Side-chain changes in a nanobody against a bacterial transglutaminase

A tyrosine on a helix of the target, a bacterial transglutaminase, marks the site considered here, with small residues and several acidic side chains nearby. The binder is a nanobody. All structures are computed, and every effect on binding comes from a calculation rather than an experiment.

Target sequence: MSVPIYLLPATFIDSDAANVGAYAYETTLGIEDDIDRIIALYRRIRDDIPYTPYLDYNDPQVFKASWALEEGIGFCISKAALLAACARALGIPARLGFADVRNHMTSARLRQFVGGDVMRWHAFAELFLKGKWVKATPAFNIGLCEKFGIKPLEFNGTEDSIFHPFTQDGQQHMDYIRERGSFSDVPLDHIMTCFRAECPQIFNSAFVQGDFAAEGAAEAKAS

Starting nanobody: QVQLQESGGGLVQAGGSLRLSCTTSGRTDSIVALSWFRQAPGEEREFVGAIRLSKGITYYADSVKGRFTISRDNAKNTFYLQMNSLKTEDTAVYYCAATLPASNLDDESKYFYWGQGTQVTVSS

Structure prediction before any mutation:
């Protein structure tokens, strides 16, 4: 049974924005199955919107789904919000899940920016498909994954698409430190309180000039 | 949901100028960027230039920088390509296009809406 709140437009999951609605419609044109619709949206969002952690977090617009489309850049929260917003625009219940993670996909500059190797409030979308909630993580585009030497994360619509804490090959290791729960919109006040207390350099706008893809290529060579 | 119509093409002598127009209609509030592409006979379609609508920032292919200028008239839902110092190699069908994400504006595969094209012929 779906909860109506997960079908409604919200402040950051702004599924009623004109560009969000158009993007959802055009991406899924001619696709009737909801799982196939979300797979198509996942692939487009993952790869159409380059990932950068270096955004101006003093501006709350960077957390909006519609802003990621308008600016053509995003990070884990805004890209998950965009997938959730597109799903809601198509009548598919969607929400955001959050966790704190230790992330291998990092650089010296990123560690300085976030204050270590822990990424707080890491986001993924949760979609209600065929009677169950399925997690999807559209954050890291193929081009970025290539620079870091990792496999892009796929989504099949039936299994959770998240990085696992431990793998036999060790390449995509992400240690989930703390689950923050599921939310109907980006809980911006909670996130900003945490960022101000734990990672205040994230508000240093000098970092907005960073090129995370170039950092990934440099990190791979220095191995 | 968005219709684009080019106009203003024609025959012009090398060194001359021409202004192309692209009129947009339909759900234009969903568009975040507009661009011009061109295709000469037997060639692949190539990027000419683009404008991001929210901030008016323009981008140009190296081959046209300093000669071509993109502008818009919001009151008429029209954007323009002013082409100066035209060369015979500028001869092509010119297409306007619109997209929903603002990334990779020189990649034609990112554009959802296309006009039918207008012919520009530059004679020597």
């Amino acid at each position: 049974m779906s909860v109506p709140i997960y079908l409604l437009p919200a402040t950051f999951i702004d599924s009623d924005a004109a560009n969000v609605g158009a993007y959802a419609y055009e991406t899924t044109l001619g696709i009737e199955d909801d799982i196939d619709r979300i797979i198509a949206l996942y692939r487009r969002i993952r790869d159409d919107i380059p990932y950068t952690p270096y955004l101006d977090y003093n501006d709350p617009q960077v957390f909006k789904a519609s802003w990621a489309l308008e600016e053509g850049i995003g990070f884990c929260i805004s890209k998950a919000a965009l997938l959730a917003a597109c799903a809601r625009a198509l009548g598919i219940p969607a929400r955001l899940g959050f966790a704190d993670v230790r992330n291998h996909m990092t650089s010296a500059r990123l560690r300085q920016f976030v204050g270590g190797d822990v990424m707080r409030w890491h986001a993924f979308a949760e979609l209600f498909l065929k009677g169950k909630w399925v997690k999807a993580t559209p954050a890291f585009n193929i081009g970025l994954c290539e620079k870091f030497g990792i496999k892009p994360l796929e989504f099949n619509g039936t299994e959770d698409s998240i990085f696992h804490p431990f793998t036999q090959d060790g390449q995509q290791h992400m240690d989930y430190i703390r689950e923050r729960g599921s939310f109907s919109d980006v809980p911006l006040d909670h996130i900003m309180t945490c960022f101000r207390a734990e990672c205040p350099q994230i508000f240093n706008s000098a970092f907005v000039q960073g090129d995370f893809a170039a950092e990934g290529a440099a990190e791979a060579k220095a191995s | 949901q968005v219709q684009l119509q080019e106009s203003g093409g024609g025959l012009v002598q090398a060194g001359g100028s021409l202004r192309l127009s692209c009129t947009t209609s339909g759900r234009t509030d969903s568009i975040v960027a507009l661009s011009w592409f061109r295709q000469a006979p037997g060639e692949e379609r190539e990027f000419v230039g683009a404008i991001r609508l929210s901030k008016g920032i323009t981008y140009y292919a190296d081959s046209v920088k300093g000669r071509f200028t993109i502008s818009r008239d919001n009151a008429k839902n029209t954007f323009y390509l002013q082409m100066n110092s035209l060369k015979t190699e500028d001869t092509a069908v010119y297409y306007c296009a619109a997209t929903l994400p603002a990334s990779n504006l020189d990649d034609e595969s990112k554009y959802f809406y296309w006009g039918q094209g207008t012919q520009v012929t530059v004679s020597s």

Numbering is sequential along each chain and follows no antibody scheme. Initially, the binder's CDR3 loop covers the tyrosine, Y23, and reaches target E26, D48 and L69. CDR2 faces target E70 and E71, while CDR1 rests against target A18 and E70. Each variant carries one change to the binder and is compared with the baseline, the best design so far.

1. The CDR2 change S54K is predicted to bind better. Serine lies against target E70 and hydrogen-bonds to it, whereas lysine keeps the packing and forms a salt bridge. A positive charge probably suits this acidic part of the target, where binder R52 and K55 already pair with E71. K54 enters the baseline.

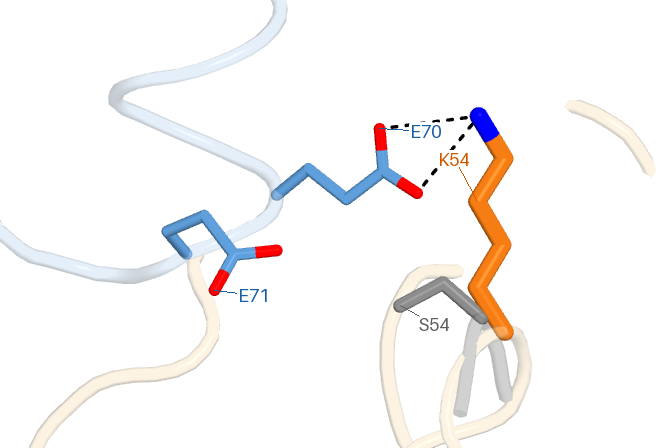
S54K beside target E70 and E71, with the old side chain in gray, the new one in orange and target residues in blue. Each close-up shows one of several predicted models, with close polar atoms joined by dashes; the text follows the consensus of the predictions, so the two can differ.

2. With L100P in CDR3, the nanobody is predicted to bind far worse. Leucine lies against target A22, Y23 and E26, but the proline variant cannot be placed reliably, so its contacts are unknown. The change puts a proline directly before binder P101, and two in a row may restrict the loop too severely. The baseline stands.

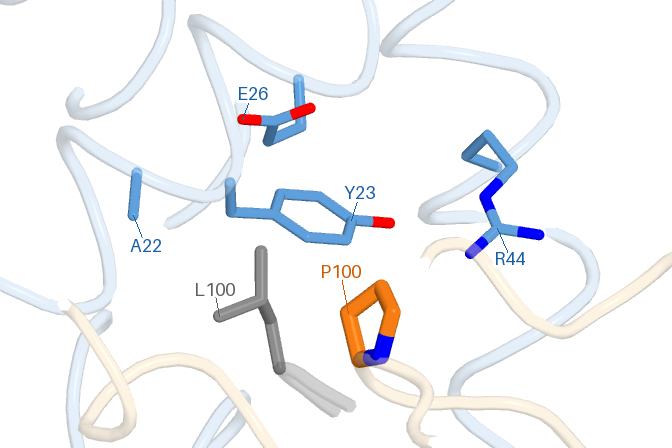
L100P with target A22, Y23, E26 and R44.

3. P101I, at the next CDR3 position, improves predicted binding. Proline touches target Y23 and D48, while isoleucine touches D48, I49 and L69. The gain may come from hydrophobic contact with I49 and L69, from a less constrained backbone, or from both. I101 is carried forward with K54.

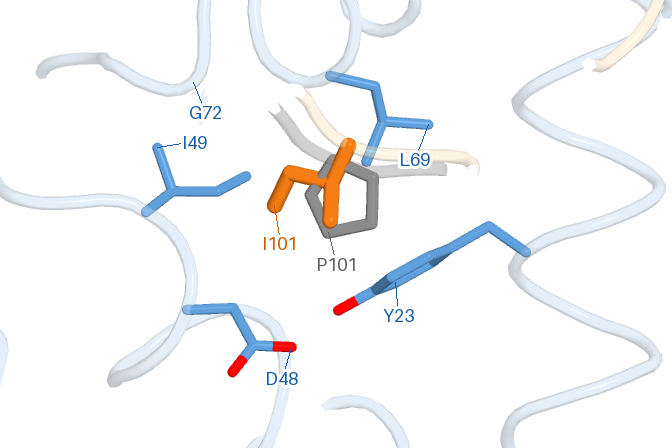
P101I among target Y23, D48, I49, L69 and G72.

4. The CDR3 variant Y113I is expected to bind much worse. Tyrosine both leans on target E26 and hydrogen-bonds to it, while isoleucine makes no lasting contact with the target. Being shorter and lacking a hydroxyl, it apparently replaces neither interaction. Y113 is retained.

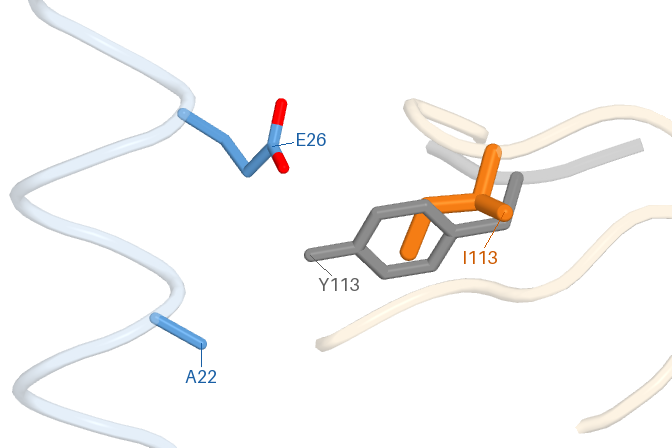
Y113I near target A22 and E26.

5. Predicted binding is worse with S103I, also in CDR3. Serine hydrogen-bonds to the backbone of target D48 and sits against G72. Isoleucine instead touches target P50, and binder L100 loses its contact with target E26. This suggests that the small polar side chain helps seat the loop in a way that added hydrophobic bulk cannot. S103 stays.

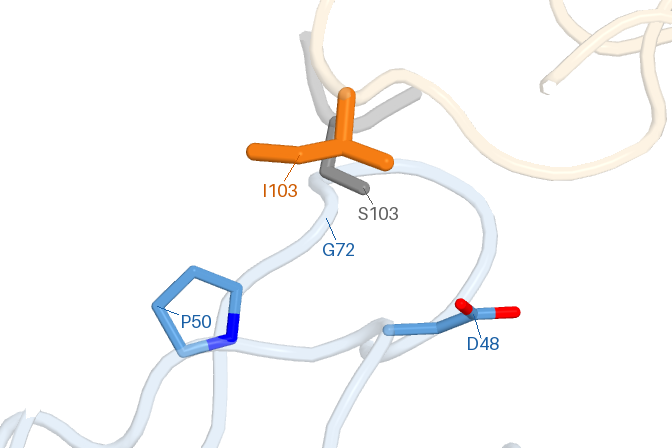
S103I with target D48, P50 and G72.

6. In CDR1, D29T is predicted to bind worse. Aspartate rests on target A18, which threonine only grazes. That difference alone does not explain the result, although threonine's branching close to the backbone may suit the loop poorly. The change is discarded.

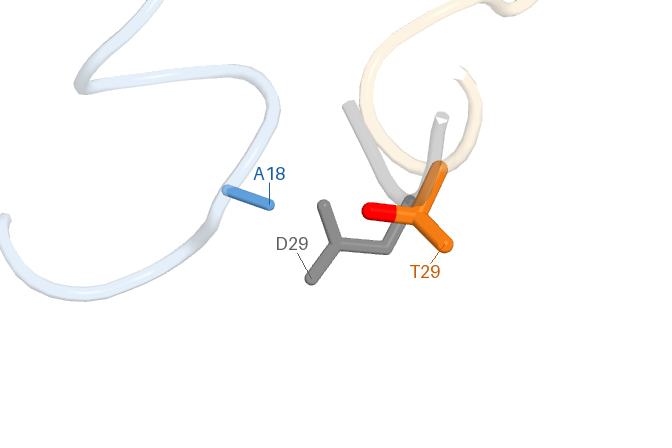
D29T next to target A18.

7. Another CDR1 change, V32F, makes modelled binding far worse. Valine fits against target E70, and no reliable bound arrangement emerges with phenylalanine. The aromatic ring may be too large for the space, but there are no new contacts to confirm this. The baseline keeps V32.

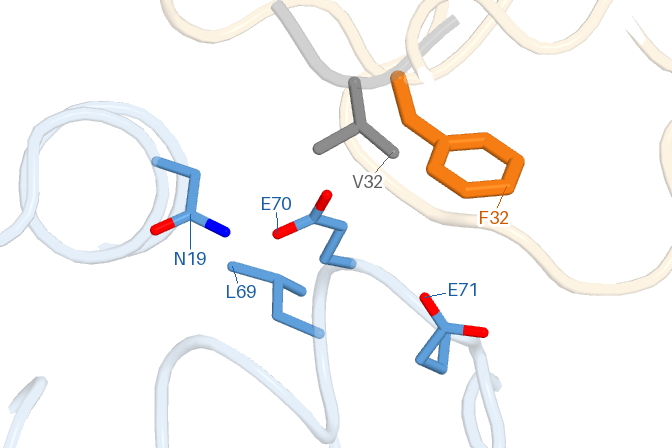
V32F with target N19, L69, E70 and E71.

8. K55R in CDR2 leaves predicted binding about the same. Lysine and arginine each form a salt bridge with target E71, so the positive charge seems to matter more than the shape of the group carrying it. K55 remains.

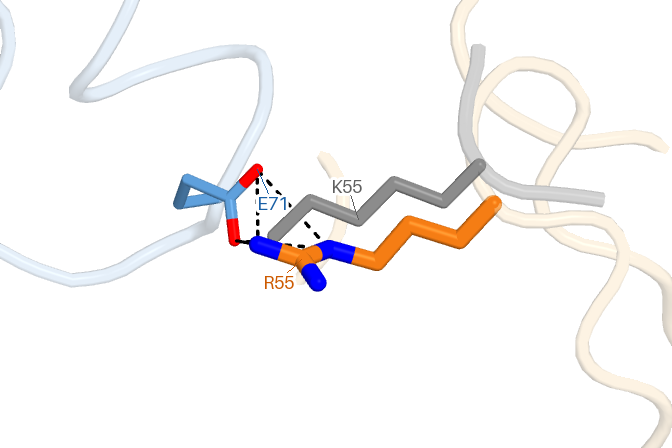
K55R beside target E71.

9. L100P, now made on the baseline containing I101, is predicted to bind better. Proline keeps leucine's contacts with target A22 and Y23, gives up E26 and adds N19. Binder I101 also gains a contact with target Y23. This design differs from variant 2 only at position 101, so the effect of proline depends on its neighbour. A single proline may shape the loop to fit the target helix where consecutive prolines distort it. P100 joins the baseline.

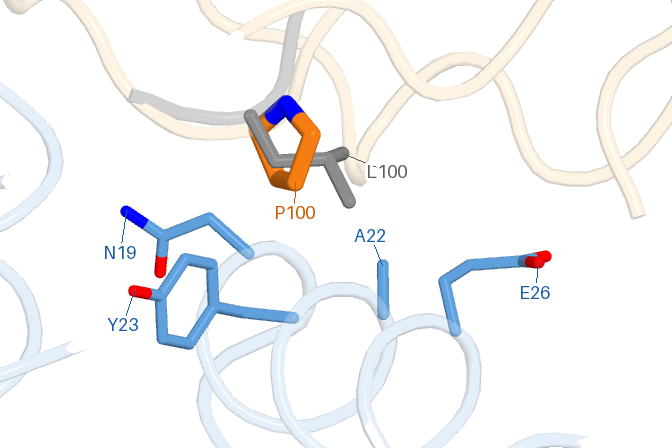
L100P with target N19, A22, Y23 and E26.

10. The CDR1 variant S30R is computed to bind far worse. Serine touches target A18, and arginine touches both A18 and A22, so lost contacts do not account for the result. One possibility is that a long, charged side chain is costly to accommodate against alanines, which offer no countercharge. S30 is kept.

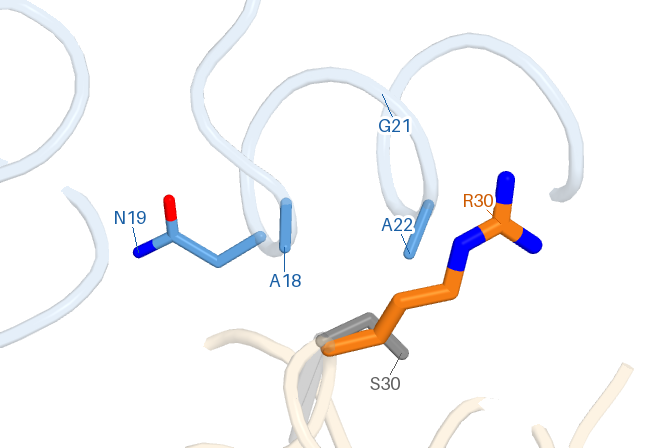
S30R near target A18, N19, G21 and A22.

11. A large drop in predicted binding follows F112S in CDR3. The phenylalanine ring spans target Y23, E26 and R44, whereas serine reaches only E26. The backbone hydrogen bond from binder S109 to target R44 also disappears. The ring therefore appears both to supply a broad packing surface and to support the nearby stretch of loop. F112 stays in place.

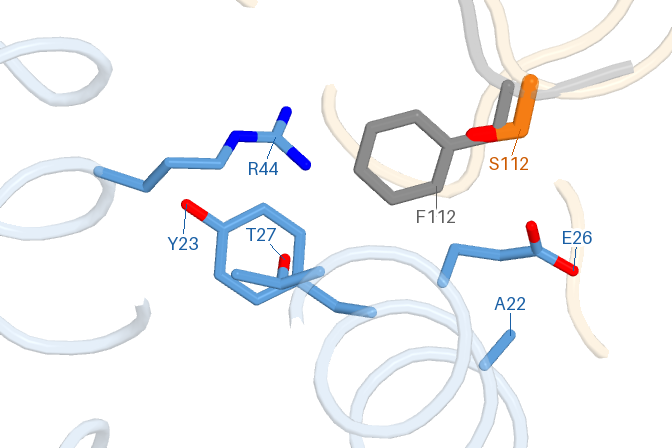
F112S among target A22, Y23, E26, T27 and R44.

12. With P100M in CDR3, the nanobody is expected to bind about as well as the baseline. Methionine keeps proline's contacts with target N19, A22 and Y23 and extends to E26. The extra packing may be offset by greater flexibility. P100 is retained.

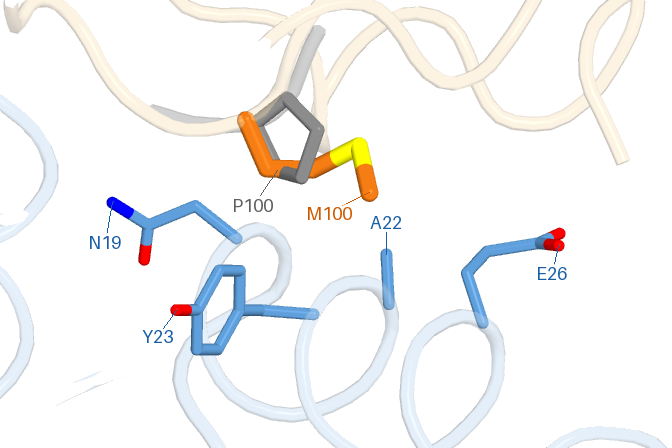
P100M with target N19, A22, Y23 and E26.

13. The CDR1 change D29E has little effect on predicted binding. Glutamate preserves both the negative charge and aspartate's contact with target A18, and its extra length finds no new partner. The baseline is unchanged.

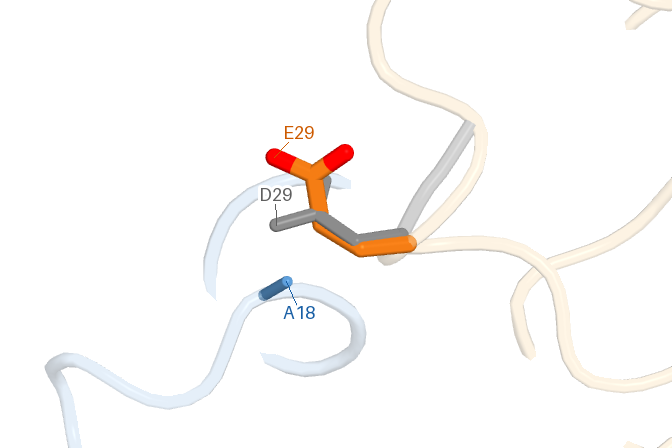
D29E beside target A18.

14. For D29S, predicted binding is also about the same. Serine only brushes target A18, where aspartate packs more fully, so neither that contact nor the charge seems essential. Threonine loosens the same contact yet fares worse, which points tentatively to its branched shape. D29 remains.

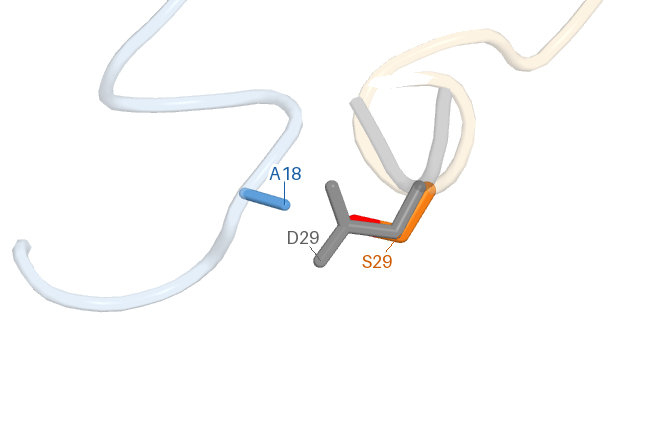
D29S near target A18.

The best design overall combines S54K, L100P and P101I. It is predicted to bind far better than the starting nanobody, and its interface is modelled with confidence.

Final nanobody: QVQLQESGGGLVQAGGSLRLSCTTSGRTDSIVALSWFRQAPGEEREFVGAIRLKKGITYYADSVKGRFTISRDNAKNTFYLQMNSLKTEDTAVYYCAATPIASNLDDESKYFYWGQGTQVTVSS

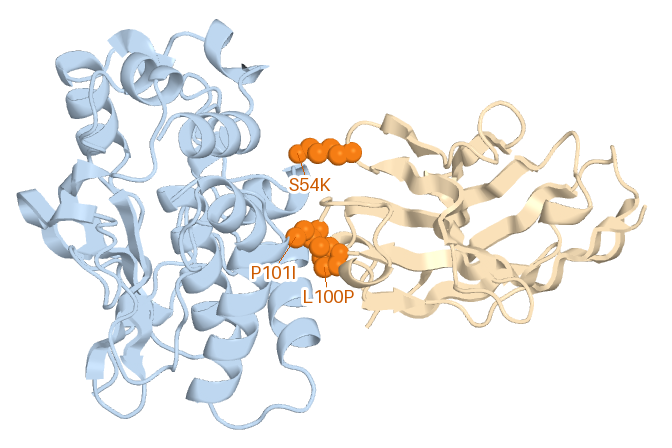
The final complex, with the target in pale blue, the binder in pale orange and the side chains that differ from the start as orange spheres.

Against this target, the predictions favor a CDR3 that packs nonpolar side chains around target Y23 and places hydrogen bonds nearby. On the binder, this means an aromatic ring at 112, a tyrosine at 113 to reach target E26, and a small hydrogen-bonding residue at 103 for the backbone of target D48. Isoleucine is preferred to proline at 101, and beside it proline and methionine serve about equally at 100. The final model also retains a backbone hydrogen bond between binder A102 and target L69 and a salt bridge between binder K110 and target D48, though no variant changes either residue.

In CDR2, the predictions favor positive charges facing target E70 and E71, with lysine at 54 and either lysine or arginine at 55. Binder K54 packs against E70 without a salt bridge in the final model, so that pairing may not be constant. In CDR1, compact residues are preferred at 30 and 32, while 29 accepts aspartate, glutamate or serine. The choices predicted to weaken binding, and so best avoided, are bulky side chains at 30 or 32, threonine at 29, consecutive prolines at 100 and 101, isoleucine at 103, and loss of the aromatic residue at 112 or 113.